Reading a nanobody interface with the copper chaperone NosL

The starting design is a nanobody modelled against the copper chaperone NosL from Planococcus. Its second binding loop lies along a strand and neighbouring loops of the target, while its first rests against helical parts of the surface.

NosL sequence: MKKWILIAITVMILSGCGETDFTPRAIEAETDICAVCNMSITHEEYAAQLIEEDGDHLVFDDLGCLIEHINEMDQAELGAAFIKDAQTNEWLNIERAAYVYAPGEWTPMSYHVLAFENTDAAQQWLDGGQQGELLALDDLYGFDWGNHH

Starting nanobody: QVQLVESGGGLVQPGGSLRLSCAASGFTFYLFYMNWVRQPPGKGLEWVSDILSFGGEETYADSVEGRFTIIRDNDKKMVYLQMTSLKTEDTAVYYCARGGYRDSSGGYLEGLDYEGQGTQVTVSS

Structure prediction before any mutation:
């Protein structure tokens, strides 16, 4: 009886444990190079990063460069992706963040999309007199980012 | 056209196990996180679990954590729900759902796309 309980618990633990470290790293301004445009990242407060399945980090000037890269990569290579929160400067997982298209806001590559920790934060930012439109992550994958490099 | 087709439901005894399947088509599957939601008899929808598209991070409702496991297979465009230690309160129609907005509580159902017919799970002694 005890062995059966331990076996069941062991199976659940193995299936529920994440082993790969997808922790975002700090951006080294003026040193780190955007993987898409090959320019130094000068505005880390807009930066994005991607961690490949093998643990390699790629960094980007902003969200648009990140999404452009994701759209062209093999899905098997992607482990996790992150964007800076527009208010707190904390790293957000792109799949849990809320987004605003704000054409009046400056962004390094002129994509004009800002990220927030959730829809409540994004709406509060809009309520502060800002002009913009809430976007879901799936809107960004089909978004016309153009060639802004 | 987005299609989500659930299967694998059935009648089981309390303490039993089932594995639900969801076949997805009509969209770029690996770009979307996926959910299981359920509707108990005479009640509204309740969220069960989600799984991120990248890295496979899973979250669960408190009522099912430790008993259910969500799994995705991006190559086959499939989502699974492995259910164990089933209880009578798990009786519901189960739907898989695409996307949606998340609030700070993690259980937000708005904007979820659940257009499939669902699959019936009945847990009865």

All structures and effects on binding described here are computed predictions, not laboratory measurements. Residues are numbered sequentially along each chain, without an antibody numbering scheme.

The nanobody's L52, S53 and F54 gather around target E95, and its E57 forms a salt bridge with target R96. Its Y30, L31 and F32 lie against target Q75, Y141 and D138, respectively. Each step makes substitutions in the working design, the best nanobody so far.

Binder L52 rests against target E95 and R96. Is complex formation favoured or disfavoured by L52Y? Disfavoured, in the prediction. The variant has no reliable pose, so crowding by the larger ring is only a guess.

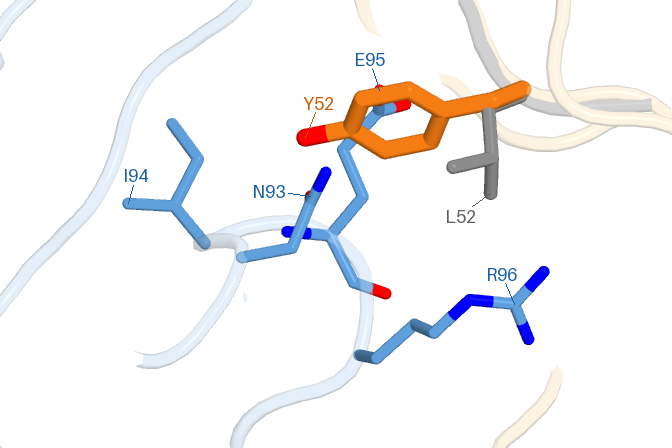
L52Y laid onto the earlier pose near target E95 and R96, with the old side chain gray, the new one orange and target residues blue. Only one of the repeated predictions is pictured each time, with dashes for its possible hydrogen bonds; the text counts only contacts that most of the models share.

Binder Y30 leans on target Q75, and S53 hydrogen-bonds to target E95. Does Y30Q with S53Y enhance binding? No, it reduces predicted binding. The nanobody cannot be placed with confidence. Tyrosine may not fit where serine bonds at close range, but either substitution could be responsible.

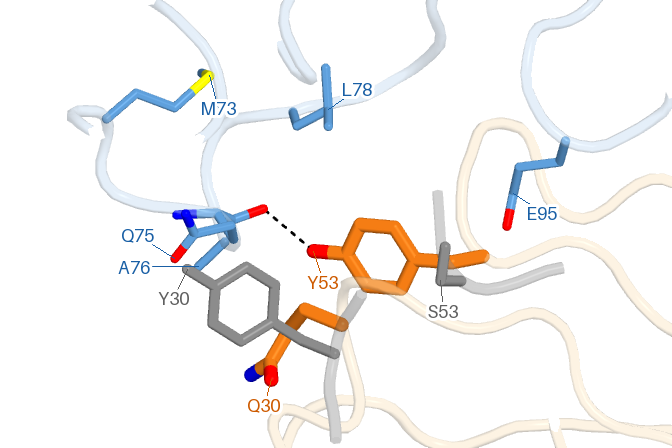
S53Y and Y30Q, with target Q75, L78 and E95.

Binder E58 has no lasting target contact, unlike L52 beside target E95 and R96. Which binds more strongly, the working design or L52R with E58L? The working design is predicted to. No dependable pose emerges, though a positive charge next to target R96 is a plausible liability.

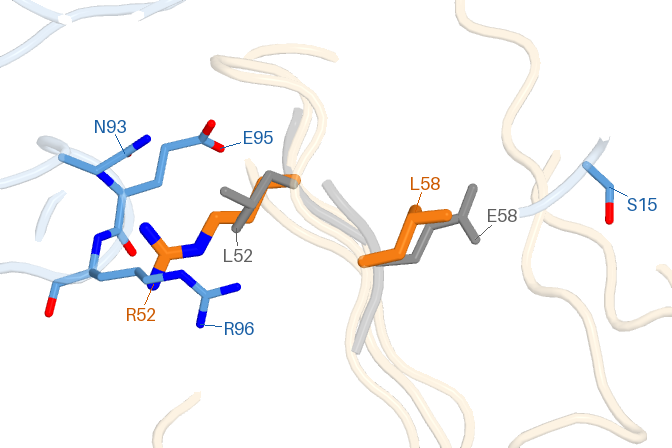
L52R and E58L laid onto the earlier pose, with target S15, N93, E95 and R96.

What does E58Q alone, at that unengaged position, do to binding? Nothing notable; predicted binding holds steady, and the starting design stays. Glutamine finds no lasting partner either, suggesting that this charge matters little.

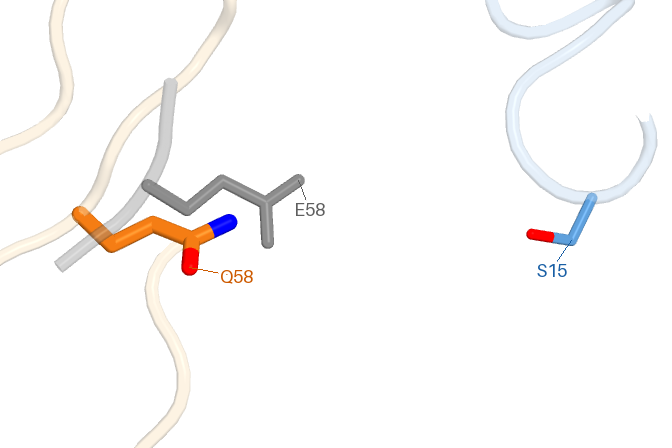
E58Q, with target S15.

In the nanobody's third loop, Y101 sits against target A136 and S104 grazes target N118. Is complex formation favoured by Y101T with S104Y? It is predicted to be favoured, and both substitutions enter the working design.

T101 only brushes target A136, and Y104 has no stable contact. The pose shifts, however: binder G100 gains backbone-to-backbone hydrogen bonds with target L137 and D138, and binder R102 gains a salt bridge with target D139. The benefit probably comes through these neighbours, and neither substitution can be credited alone.

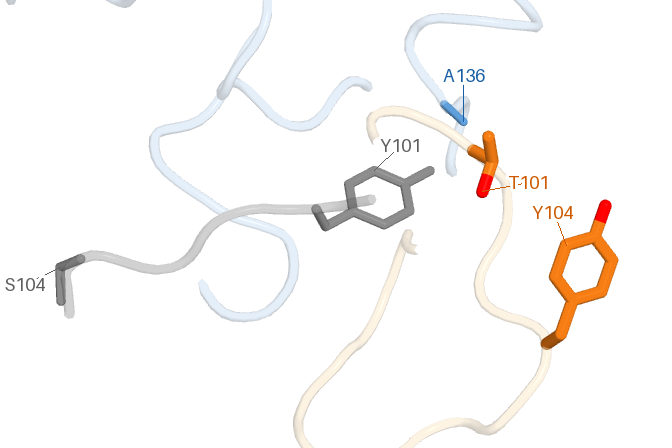
Y101T and S104Y, with target A136 and the old binder laid onto the new pose.

Binder F32 lies against target D138. Does F32K enhance binding? No, computed binding falls. Lysine forms a salt bridge with D138, but binder G100 loses its bond to target L137. The charge pair apparently fails to repay the loss of that bond and the hydrophobic ring.

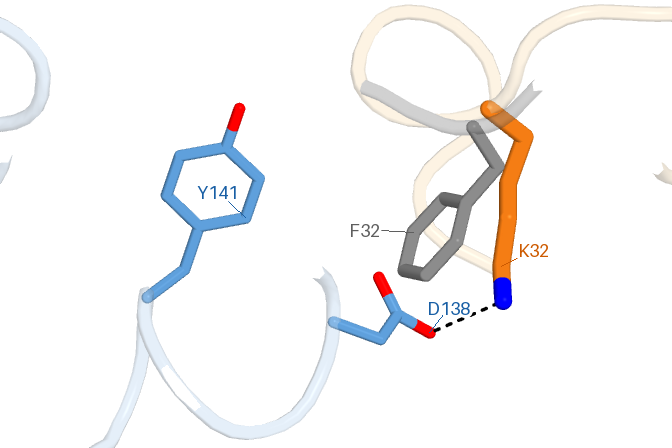
F32K, with target D138 and Y141.

Binder G100 bonds to the backbone of target L137 and D138, while T101 skims target A136. How does G100V with T101D rank against the working design? The working design is expected to bind more strongly.

The pose moves, both backbone bonds disappear, and binder R102 parts from target D139. D101 merely grazes target A97, T119 and A136. The close backbone approach may need glycine, although the added negative charge could also be at fault.

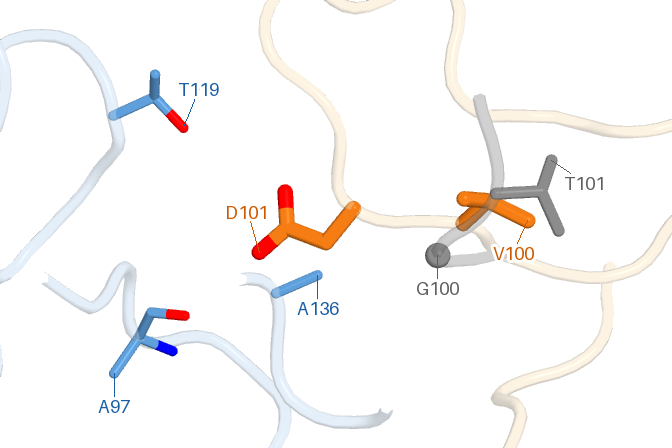
G100V and T101D, with target A97, T119 and A136 and the old binder laid onto the new pose.

Binder L31 rests on target Y141, and binder D50 forms a salt bridge with target R96. What does L31G with D50A do to binding? It greatly weakens predicted binding, leaving no trustworthy pose. Removing a hydrophobic contact and a charge pair together probably costs too much, though their shares cannot be separated.

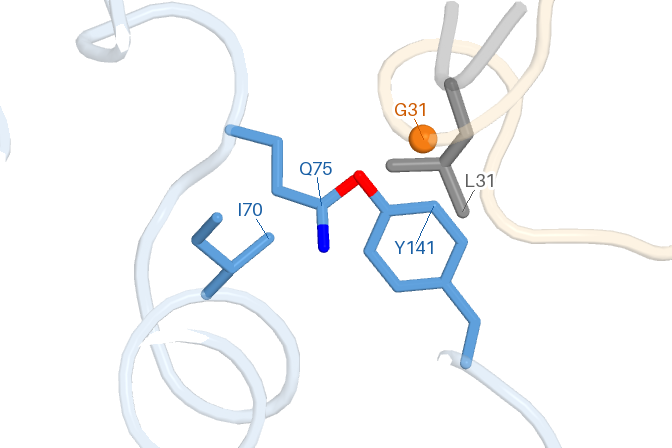
L31G, with target I70, Q75 and Y141.

Binder Y30 now both touches and hydrogen-bonds to target Q75. Is complex formation favoured or disfavoured by Y30R? The prediction favours it, and R30 is carried forward. Arginine itself only grazes target A76, but binder L31 gains contact with target Q75, and R102 adds a salt bridge to target E133. Again, the gain seems to come from how other residues settle.

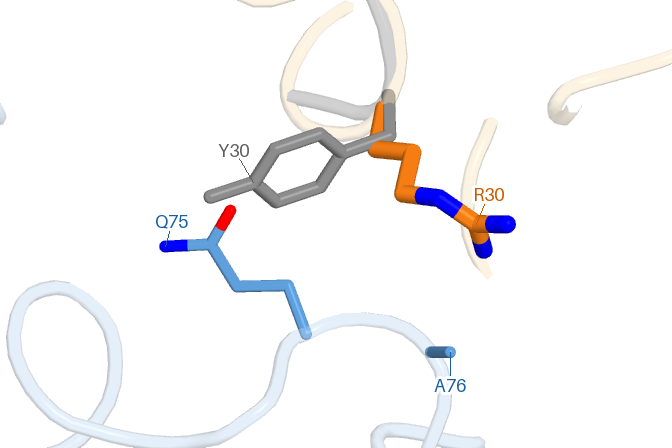
Y30R, with target Q75 and A76.

Binder L52 still lies against target E95 and R96. Does L52Y enhance binding in this changed setting? No, it sharply reduces modelled binding. Tyrosine contacts target N93 and hydrogen-bonds to R96, and binder F54 gains contacts with target G79 and A80. Yet binder S53 loses a hydrogen bond to target E95, suggesting that the ring disturbs an arrangement worth more than these additions.

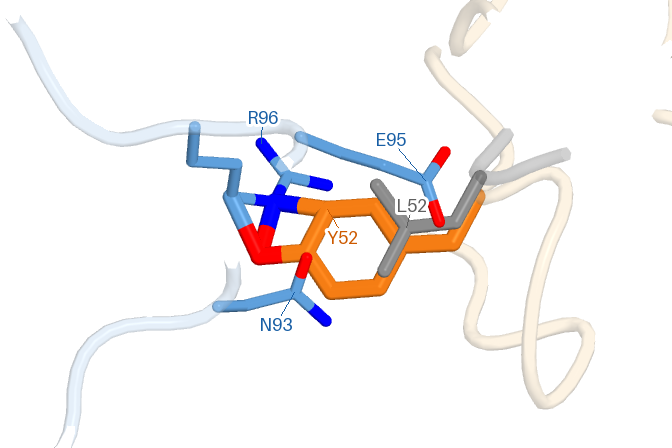
L52Y, with target N93, E95 and R96.

Binder R30 just reaches target A76, and Y104 has no consistent partner. Which binds more strongly, R30G with Y104S or the working design? The working design, by prediction.

In a shifted pose, S104 hydrogen-bonds to target D120, and binder L31 and T101 gain contacts. However, binder G100 loses both backbone bonds, and R102 loses target E133. Side chains with little direct contact may still help to set the pose.

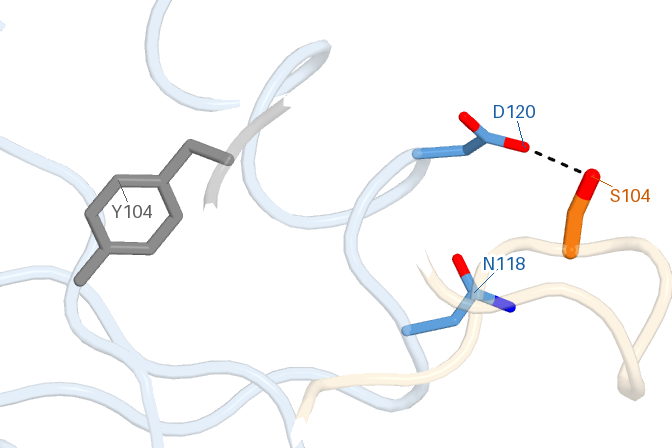
Y104S, with target N118 and D120 and the old binder laid onto the new pose.

Binder F32 now presses against target D138 and Y141. What does F32L do to binding? It strengthens predicted binding, and L32 joins the working design. Leucine stays hydrophobic but retains only the D138 contact, so the contacts do not explain the gain.

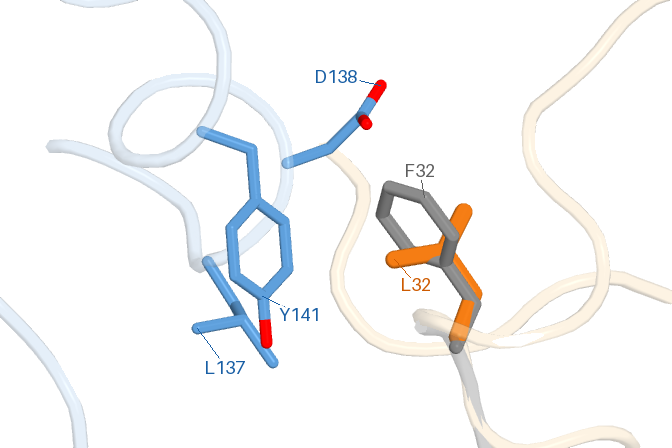
F32L, with target L137, D138 and Y141.

Binder G55 pairs its backbone with that of target G79. Is complex formation favoured by G55F? No, it is computed to be disfavoured. The hydrogen bond survives and the ring reaches target F22. Nothing in these contacts accounts for the loss, but the loop may prefer a shape that glycine adopts more easily.

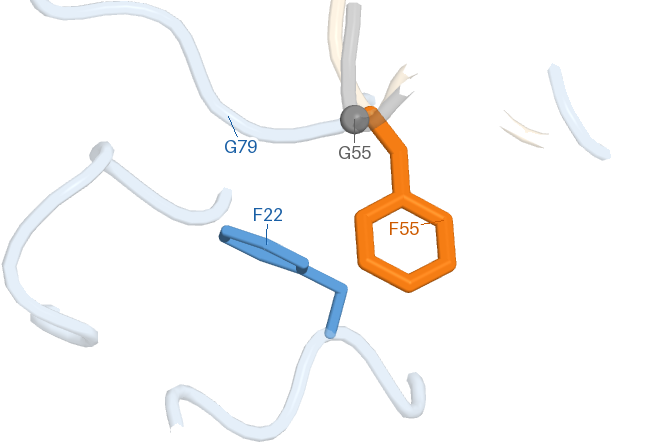
G55F, with target F22 and G79.

Binder L32 touches target D138, and G55 bonds to target G79. Does L32H with G55I enhance binding? No, predicted binding drops.

Histidine hydrogen-bonds to target D138, while isoleucine keeps the backbone bond and nestles against target F22, G79 and A80. Binder R30 gains a bond to target L78, but F54 loses its backbone bond to target E95. Polarity at binder position 32, bulk at 55, or both may be the cost.

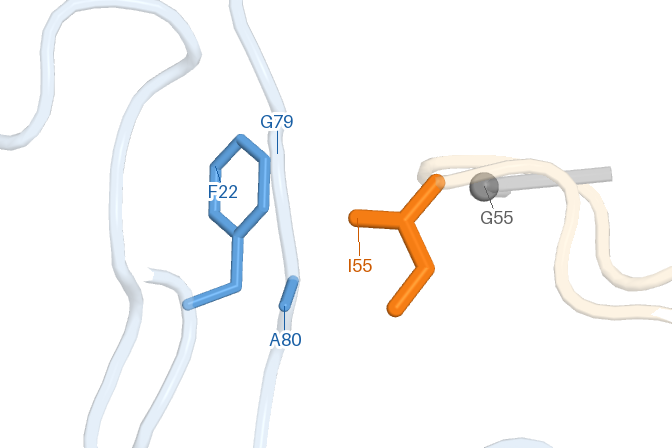
G55I, with target F22, G79 and A80.

L32Q changes only the leucine resting on target D138. Which binds more strongly, this variant or the working design? The working design, by a wide predicted margin. Glutamine hydrogen-bonds to D138, but the pose shifts and binder R102 loses its salt bridge with target D139. Together with lysine and histidine, this suggests that position 32 prefers a nonpolar side chain despite its acidic neighbour.

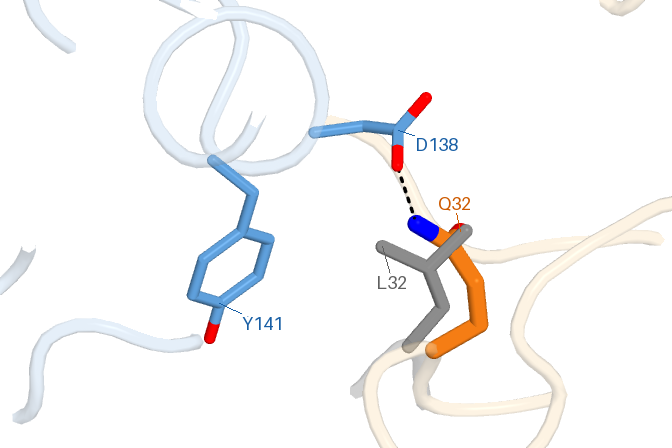
L32Q, with target D138 and Y141.

Binder F54 lies against target L78 and E95, with a backbone hydrogen bond to the latter, while L32 touches target D138. What does L32F with F54N do to binding? It strengthens computed binding, and both substitutions are kept.

F32 meets target L137, D138 and Y141. N54 touches target F22 and hydrogen-bonds to the backbone of G79, which binder G55 releases. Binder Y33 and E57 gain backbone hydrogen bonds to target E95 and R96, respectively, and L52 reaches target N93. The smaller asparagine may let the loop settle closer, but this step does not isolate it.

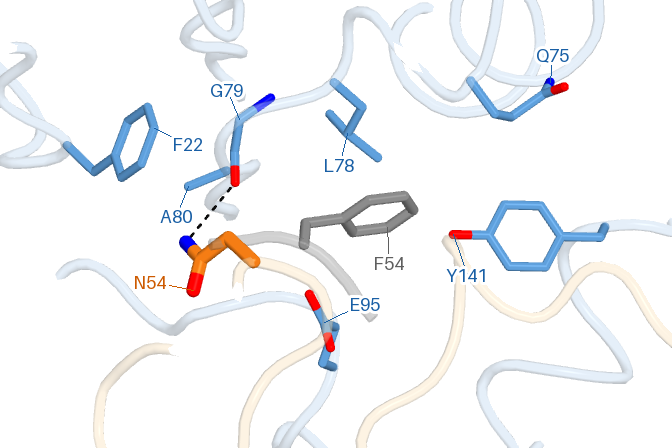
F54N, with target F22, L78, G79 and E95.

This variant is the best of the series, with a confidently modelled interface and far better predicted binding than the start. It carries Y30R, F54N, Y101T and S104Y.

Final nanobody: QVQLVESGGGLVQPGGSLRLSCAASGFTFRLFYMNWVRQPPGKGLEWVSDILSNGGEETYADSVEGRFTIIRDNDKKMVYLQMTSLKTEDTAVYYCARGGTRDYSGGYLEGLDYEGQGTQVTVSS

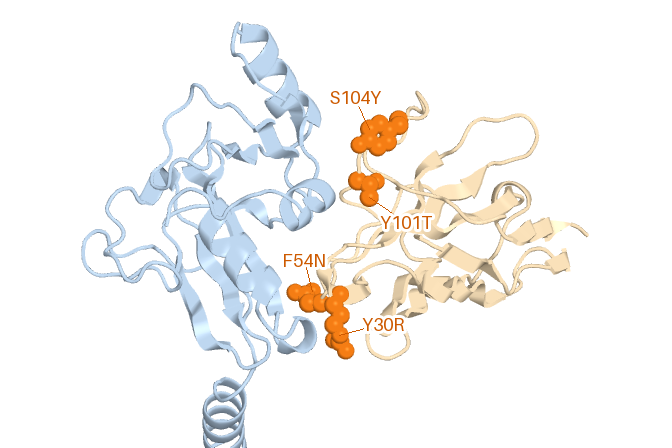
The whole final complex, with NosL pale blue, the nanobody pale orange and side chains that differ from the start as orange spheres.

The predictions favour a binder that holds two patches of NosL together. Around target E95 and R96, the best design uses an acidic D50, a compact hydrophobic L52, a small hydrogen-bonding S53, and backbone bonds involving Y33 and E57, with polar N54 bonding to target G79 nearby. Along target E133 to Y141, it uses hydrophobic residues at binder positions 31 and 32, glycine at 100 for backbone pairing, and arginines at 98 and 102 for the target's acidic side chains. Binder R30 and the T101 and Y104 pair appear to help mostly indirectly.

The predictions disfavour tyrosine at binder position 52, bulk at 55, and polar or charged side chains at 32. Above all, they caution against gaining a local contact at the expense of the backbone bonds at binder G100 or the salt bridges of binder R102.